# Shaping a nanobody against a Bacillales mRNA interferase

## The starting design

The target is an mRNA interferase from Bacillales, and the binder is a 123-residue nanobody. All structures and binding outcomes here are predictions from computed models, with none measured.

Target sequence: MKRGDVYLADLSPVKGSEQGGKRPVVIIQNNTGNKYSPTVIVAAITGKINKAKIPTHVEIDADTYHLDMDSVILLEQIRTIDKKRLLERLTNLSEEKMKEVDNALAISVDLHPLT

Starting nanobody: QVQLQESGGGLVQAGDSLRLSCAASGRISGTYLMGWFRQAPGKEREFVAASAGSSFYADSVKGRFTISRNNAKNTVYLQMNSLKPEDTAVYYCVALQERYSRSLSEWVPTYYWGQGTQVTVSS

Structure prediction before any mutation:
């Protein structure tokens, strides 16, 4: 698995306000961790409804990425999960889309862009 | 069924502070983001600030506005300092809940909006 891969993940059971159920997630962990760690850092993906622009949300096109519907990556909804929760690889995001993800993640965790 | 009620708007002078409140009631389970948008006359509704674990802000308000949340009261606050005439707008509270759509076989957000509170900043 690589950073930018999209997997179907089983996030059940969940507690409280956690994003739950079987759903797409994108791998945002560095590739050294992806290779050697039993856990992975992911961002939740939900269906797009085009209501409002939020700077931690990254839109992904269903046709381009072979998804069932246009979707939104929620960079404010990040989790560390066990890799056993990953069921199947659905697609991978382009370098250009991952730059958008990087910017939204930096906003979400209050990091300044490097250089 | 989430109801959002804003309060705390008003008329102030440039440089003043205001604190907006938004109380959520009803079915609040599954709310993963609460925040504020604003709409000035003749402009589109624009993002101001949100709380969803961490807090984040539009560039135009960063450093002046602070969002905070009291989960026990299901209330989100917007502390607005160093107000400018450009901050004049109707401020809307928003809450995002996730629901499962059986027809789409997908999790989708539902947006709930408050009715808005007017903030007017005179020079």
């Amino acid at each position: 698995m690589k950073r930018g891969d999209v997997y179907l993940a089983d996030l059940s059971p969940v507690k409280g306000s956690e994003q739950g159920g079987k759903r797409p997630v994108v791998i945002i962990q560095n590739n050294t961790g992806n290779k050697y760690s039993p856990t992975v850092i992911v961002a939740a993906i939900t269906g797009k409804i085009n209501k409002a622009k939020i700077p931690t949300h990254v839109e992904i096109d269903a046709d381009t990425y072979h998804l069932d519907m246009d979707s939104v990556i929620l960079l404010e909804q990040i989790r560390t999960i066990d890799k056993k929760r990953l069921l199947e690889r659905l697609t991978n995001l382009s370098e250009e889309k991952m730059k958008e993800v990087d910017n939204a993640l930096a906003i979400s965790v209050d990091l300044h862009p490097l250089t | 069924q989430v109801q959002l009620q804003e309060s705390g708007g008003g008329l102030v002078q440039a440089g003043d502070s205001l604190r907006l409140s938004c109380a959520a009631s009803g079915r609040i389970s599954g709310t993963y983001l609460m925040g504020w948008f604003r709409q000035a006359p003749g402009k589109e509704r624009e993002f101001v600030a949100a709380s969803a674990g961490s807090s984040f802000y539009a560039d135009s308000v960063k450093g002046r506005f602070t969002i905070s949340r009291n989960n026990a009261k299901n209330t989100v606050y917007l502390q607005m300092n160093s107000l400018k005439p450009e901050d004049t707008a109707v401020y809307y509270c928003v809450a995002l809940q996730e629901r499962y759509s059986r027809s789409l076989s997908e999790w989708v957000p539902t947006y709930y909006w408050g009715q808005g509170t007017q903030v007017t900043v005179s020079s």

Numbering runs sequentially along each chain, without an antibody numbering scheme. Mutations always refer to the binder, and each candidate is compared with the parent sequence, the best design so far.

The nanobody uses its three binding loops, CDR1 to CDR3, and part of its framework. Its Leu33, Phe37, Phe47, Phe56 and Leu96 gather around a target loop bearing Ile54 and Pro55. In CDR3, Glu98 forms a salt bridge with target Arg23, and Trp107 makes backbone hydrogen bonds to a target strand at Thr46 and Gly47. Framework Lys62 pairs with target Asp110.

## p.Tyr32Leu

Tyr32 in CDR1 rests against target Gln77. Placed in the starting design, p.Tyr32Leu favorably shifts predicted binding and is carried forward. Leucine keeps that contact and adds a hydrogen bond from its backbone to the same glutamine. The smaller side chain may let the loop settle differently.

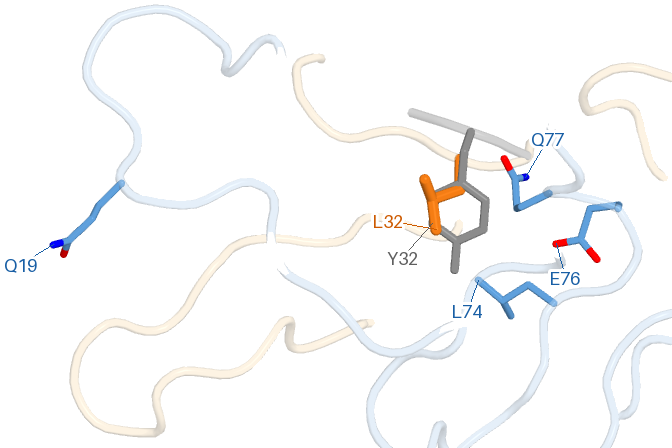
The p.Tyr32Leu site near target Leu74, Glu76 and Gln77, with the old side chain gray, the new one orange and target residues blue. Throughout, dashed lines are the polar contacts of just the one model drawn; only those that persist from model to model count as bonds in the text.

## p.Leu33Ile + p.Ser54Arg + p.Tyr111Phe

Leu33 touches target Ile54 and Glu76, Ser54 in CDR2 hydrogen-bonds to the backbone of target Ser108, and Tyr111 in CDR3 lies against target Ile49, Ala52 and Ile54. This variant is predicted to bind far less strongly and is set aside. The model finds no reliable placement for it, so neither the contacts nor any single mutation can explain the loss.

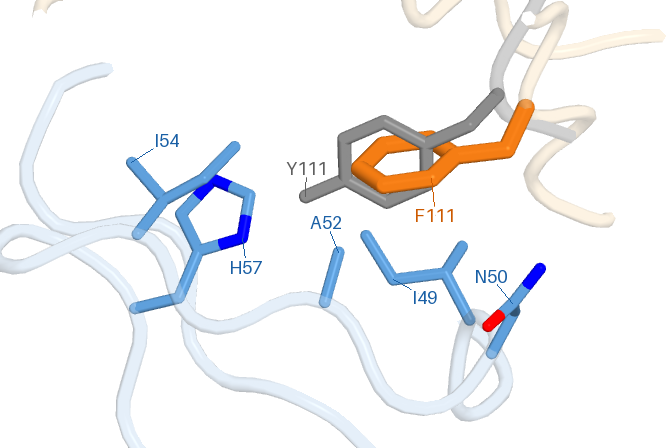
The p.Tyr111Phe site with target Ile49, Asn50, Ala52 and Ile54.

## p.Phe56Tyr

Phe56 in CDR2 contacts target Ile54, Pro55, Thr56, Glu76 and Ile107. Following p.Phe56Tyr, the target is expected to be bound far worse than by the parent sequence. No trustworthy arrangement of the complex emerges. Tyrosine adds only a hydroxyl, which suggests that this largely nonpolar site lacks room or a partner for it.

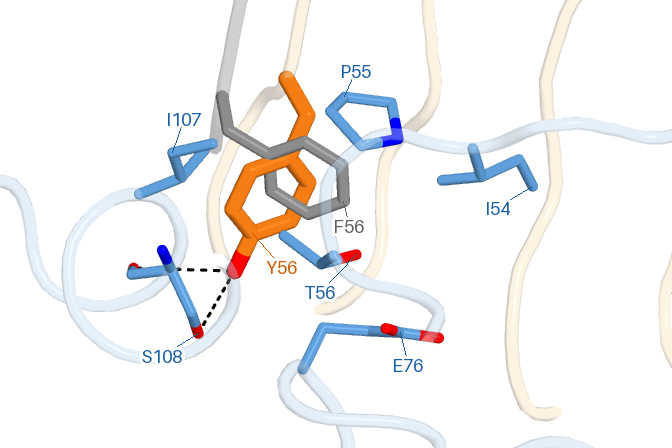
The p.Phe56Tyr site with target Ile54, Pro55, Thr56 and Ile107.

## p.Glu106Tyr

Glu106 in CDR3 touches target Met69 and lies near the similarly charged target Asp68. Introduced into the parent sequence, p.Glu106Tyr produces a predicted gain in binding and is retained. Tyrosine contacts target Pro24, Thr46, Gly47 and Met69 and hydrogen-bonds to target Ser71. Despite these many contacts, the benefit may come mainly from removing the repulsion between two carboxylates.

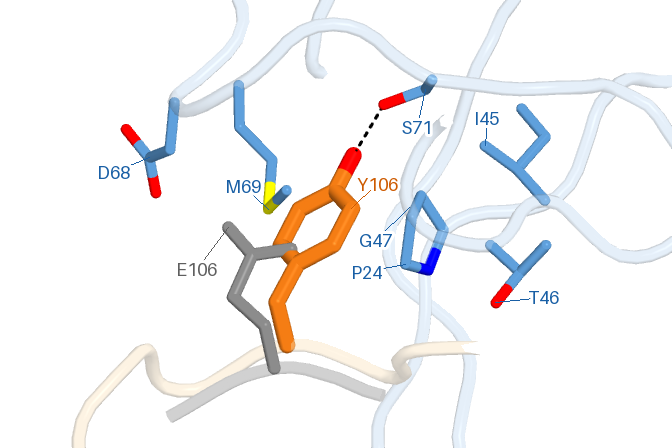
The p.Glu106Tyr site with target Pro24, Asp68, Met69 and Ser71.

## p.Leu32Tyr + p.Tyr106Glu + p.Pro109Asp

Two mutations undo the contacts just described at positions 32 and 106, while the third replaces CDR3 Pro109, which touches target Thr46, Gly47 and Ile49. The complex shows impaired binding in the model, and the parent sequence stays. Tyr32 meets target Leu74 and Gln77, and Asp109 makes a backbone hydrogen bond to target Thr46. Glu106 again approaches target Asp68, a plausible penalty that this combination cannot isolate.

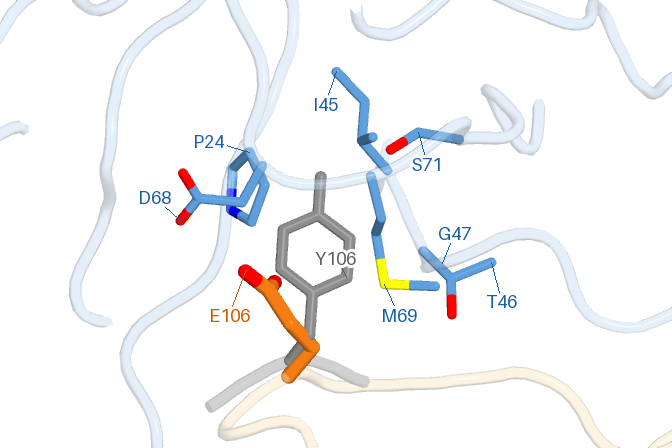
The p.Tyr106Glu site with target Asp68, Met69 and Ser71.

## p.Leu33Ser

Leu33 in CDR1 sits against target Ile54. In the parent sequence, p.Leu33Ser shifts predicted binding sharply for the worse and is dropped. The binder's position becomes uncertain. A small polar serine probably cannot supply the hydrophobic cover that leucine gives the target isoleucine.

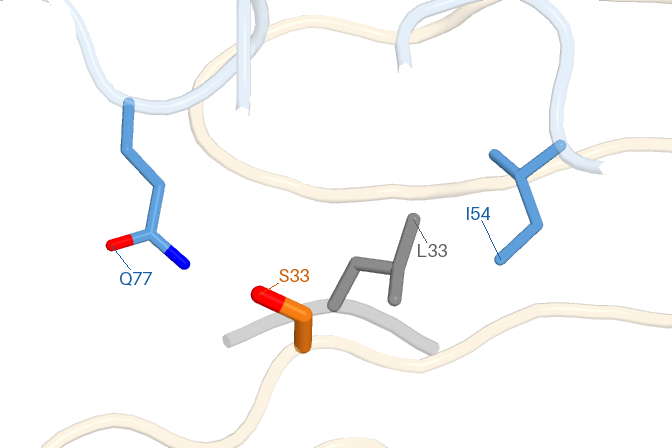
The p.Leu33Ser site with target Ile54 and Gln77.

## p.Leu32Tyr + p.Glu98Asp + p.Pro109Leu

Leu32 contacts target Gln77, Glu98 pairs with target Arg23 and hydrogen-bonds to target Thr46, and Pro109 lies over target Thr46, Gly47 and Ile49. This variant is predicted to bind more strongly and becomes the parent sequence.

Tyr32 now hydrogen-bonds to target Glu76. The shorter Asp98 keeps both polar interactions and adds a hydrogen bond to target Gln77. Leu109 forms a backbone-to-backbone hydrogen bond with target Gly47, perhaps because it has the amide hydrogen that proline lacks. The gain belongs to the three mutations together.

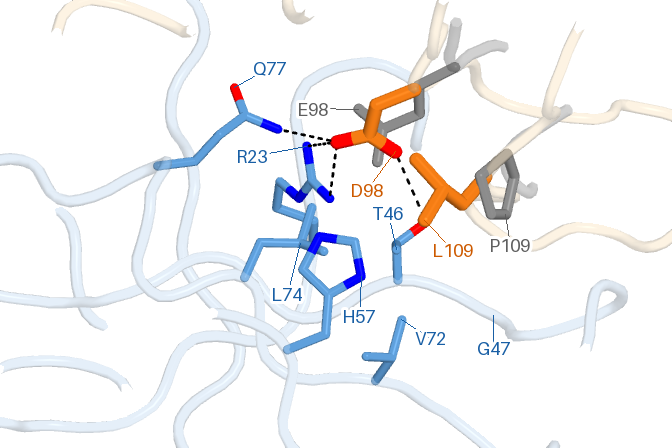
The p.Glu98Asp and p.Pro109Leu sites with target Arg23, Thr46, Gly47 and Gln77.

## p.Tyr32Phe + p.Ser54Leu + p.Leu104Gln

Tyr32 and Ser54 hydrogen-bond to target Glu76 and Ser108, respectively, while CDR3 Leu104 has no persistent partner. With these mutations, the target is predicted to be bound worse than by the parent sequence, which is kept. Phe32 touches target Leu74 and Gln77, Leu54 touches target Val109, and Gln104 reaches target Met69. Two hydroxyls and their hydrogen bonds are gone, and the new contacts apparently do not compensate.

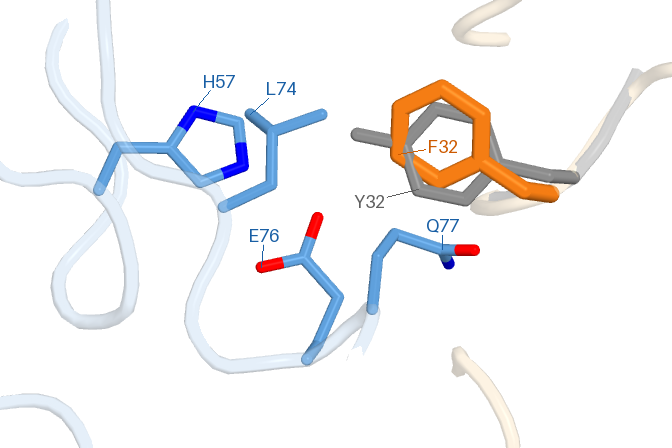
The p.Tyr32Phe site with target Leu74, Glu76 and Gln77.

## p.Leu96Met

Leu96 in CDR3 leans on target Ile54. Introducing p.Leu96Met produces a modelled loss in binding, so leucine stays. Methionine keeps the contact, but binder Phe56 loses touch with target Ile54 and Pro55. The longer, unbranched side chain may disturb the fit of the hydrophobic cluster.

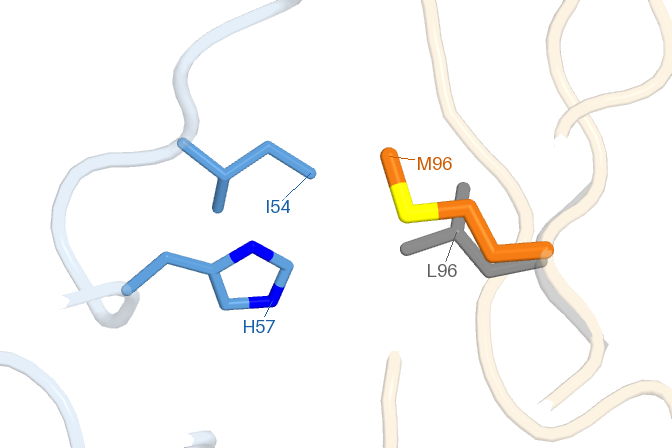
The p.Leu96Met site with target Ile54 and His57.

## p.Ala52Arg

Binder Ala52 in CDR2 touches target Glu76. Following p.Ala52Arg, the complex shows impaired predicted binding, and the mutation is discarded. Arginine hydrogen-bonds to the glutamate's backbone without forming a salt bridge. Binder Leu33 and Phe56 lose target Ile54, and binder Ser54 loses its hydrogen bond, suggesting that the added bulk displaces its neighbors.

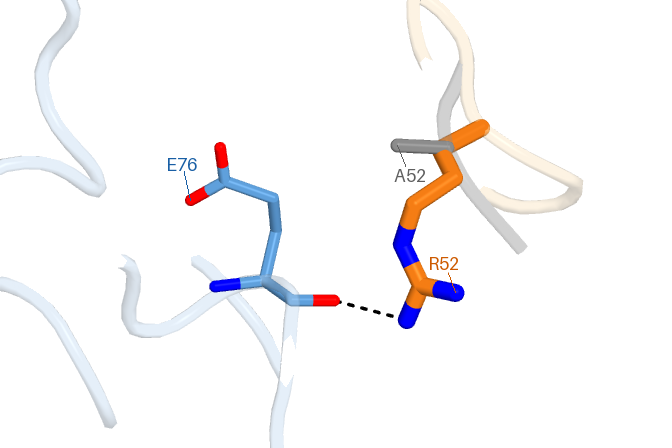
The p.Ala52Arg site with target Glu76.

## p.Ser54Thr

Binder Ser54 hydrogen-bonds to the backbone of Ser108 in a target helix. Placed in the parent sequence, p.Ser54Thr leaves predicted binding about where it was and is not adopted. Threonine makes the same bond, so preserving a small hydroxyl-bearing side chain seems sufficient.

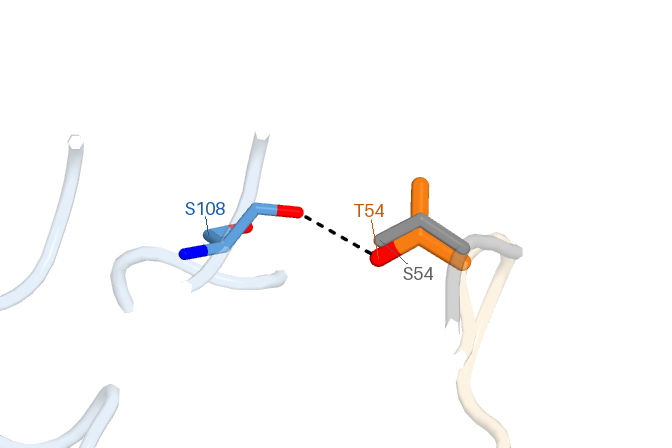
The p.Ser54Thr site with target Ser108.

## p.Ala52Arg + p.Arg102Tyr + p.Tyr111Leu

Binder Ala52 touches target Glu76, and CDR3 Arg102 makes no lasting contact. Tyr111 covers target Asn50, Ala52 and Ile54 and hydrogen-bonds to that alanine's backbone. This variant is expected to bind less strongly and is not kept. Tyr102 finds no steady partner, and Leu111 retains only target Asn50. Arg52 again bonds to the backbone of target Glu76 while binder Leu33 and Ser54 lose contacts. Since arginine alone is unfavorable, the leucine's share is uncertain.

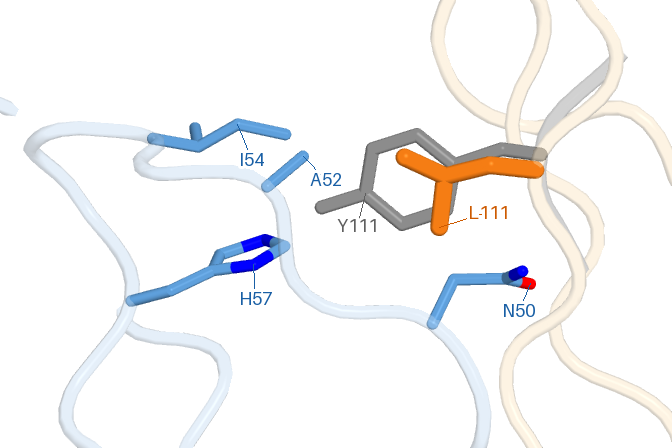
The p.Tyr111Leu site with target Asn50, Ala52 and Ile54.

## p.Tyr32Asp + p.Ser54Asp + p.Tyr111Asn

The three original side chains hydrogen-bond to target Glu76, Ser108 and Ala52, respectively. Following these mutations, the target is expected to be bound worse than by the parent sequence, which stands. Asp32 loses steady contact, Asp54 only grazes target Ser108, and Asn111 reaches just target Asn50. Losing two rings and three hydrogen bonds probably contributes, though the effects cannot be separated.

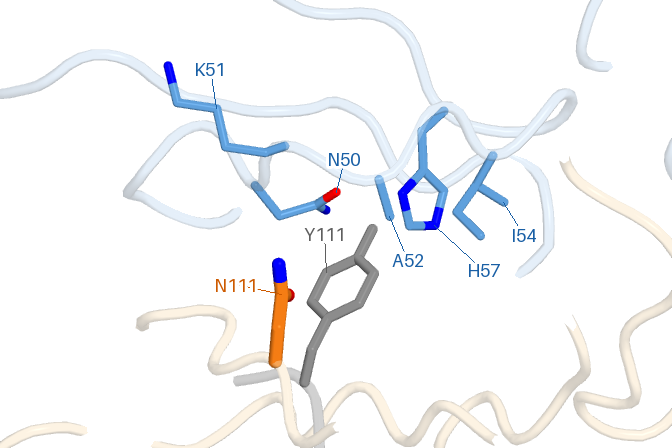
The p.Tyr111Asn site with target Asn50, Ala52 and Ile54.

## p.Leu109Asp

Leu109 lies against target Thr46 and shares a backbone hydrogen bond with target Gly47. Introducing p.Leu109Asp produces a predicted loss in binding, so leucine remains. Aspartate keeps both interactions and adds a backbone hydrogen bond to target Thr46, but binder Tyr32 and Leu33 lose target Glu76. The local contacts do not explain the loss, although partly burying a charge may be costly.

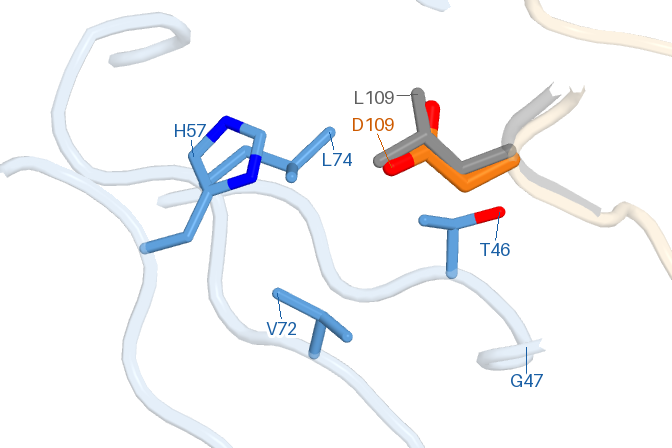
The p.Leu109Asp site with target Thr46, Gly47 and Leu74.

## p.Asp98Asn

Asp98 forms a salt bridge with target Arg23 and hydrogen bonds with target Thr46 and Gln77. Following p.Asp98Asn, the modelled complex shows impaired binding, and aspartate is retained. Asparagine hydrogen-bonds to target Gln19, Arg23 and Thr46, but the salt bridge disappears. Because the two side chains are similar in size, the negative charge is probably what matters.

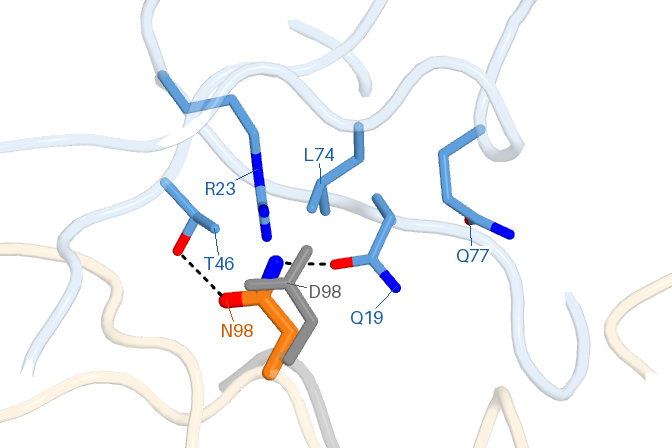
The p.Asp98Asn site with target Gln19, Arg23, Thr46 and Gln77.

## p.Tyr106Gln

Tyr106 touches target Gly47, Asp68 and Met69 and hydrogen-bonds to target Ser71. Placed in the parent sequence, p.Tyr106Gln leaves predicted binding roughly unchanged, and tyrosine stays. Glutamine keeps only target Met69, much as glutamate did, but is neutral. This suggests that avoiding negative charge here matters more than the ring's contacts.

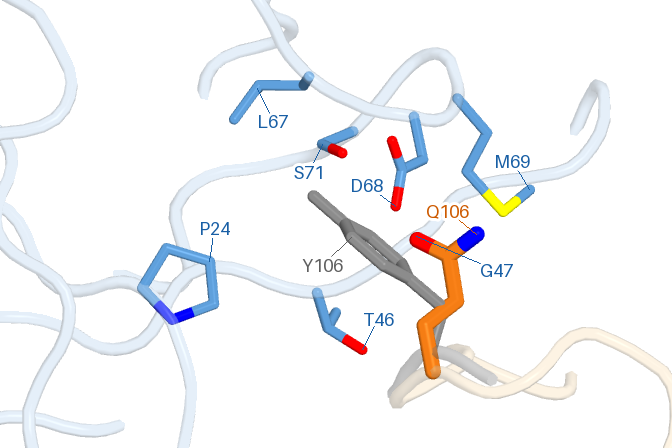
The p.Tyr106Gln site with target Asp68, Met69 and Ser71.

## The resulting design

The best design carries p.Glu98Asp + p.Glu106Tyr + p.Pro109Leu, with position 32 back at its original tyrosine. It is predicted to bind far better than the start, with a confidently modelled interface.

Final nanobody: QVQLQESGGGLVQAGDSLRLSCAASGRISGTYLMGWFRQAPGKEREFVAASAGSSFYADSVKGRFTISRNNAKNTVYLQMNSLKPEDTAVYYCVALQDRYSRSLSYWVLTYYWGQGTQVTVSS

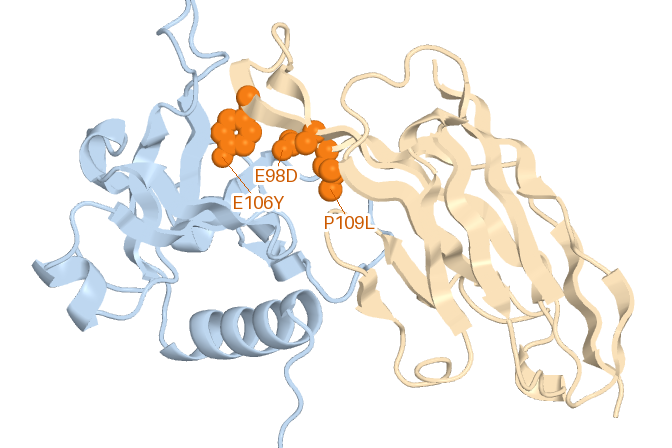
The whole final complex, with the target pale blue, the binder pale orange and side chains that differ from the start as orange spheres.

## What this target wants from a binder

The predictions favor a closely fitted hydrophobic cluster around target Ile54, built from binder Leu33, Phe56 and Leu96. Serine at 33 or tyrosine at 56 is severely disfavored, and even methionine at 96 carries a cost.

In CDR3, they favor an acid at 98 facing target Arg23, a neutral residue at 106 near target Asp68, and leucine over aspartate at 109, beside the target's Thr46–Gly47 strand. Binder position 54 accepts serine or threonine, while 52 does better with alanine than with bulky arginine. Tyr32 and Tyr111 supply packing and hydrogen bonds in the best design, though neither is shown to be essential by itself.

The changes to avoid are those that loosen the cluster, remove the salt bridge or put a carboxylate at 106 or 109, even when they add a hydrogen bond.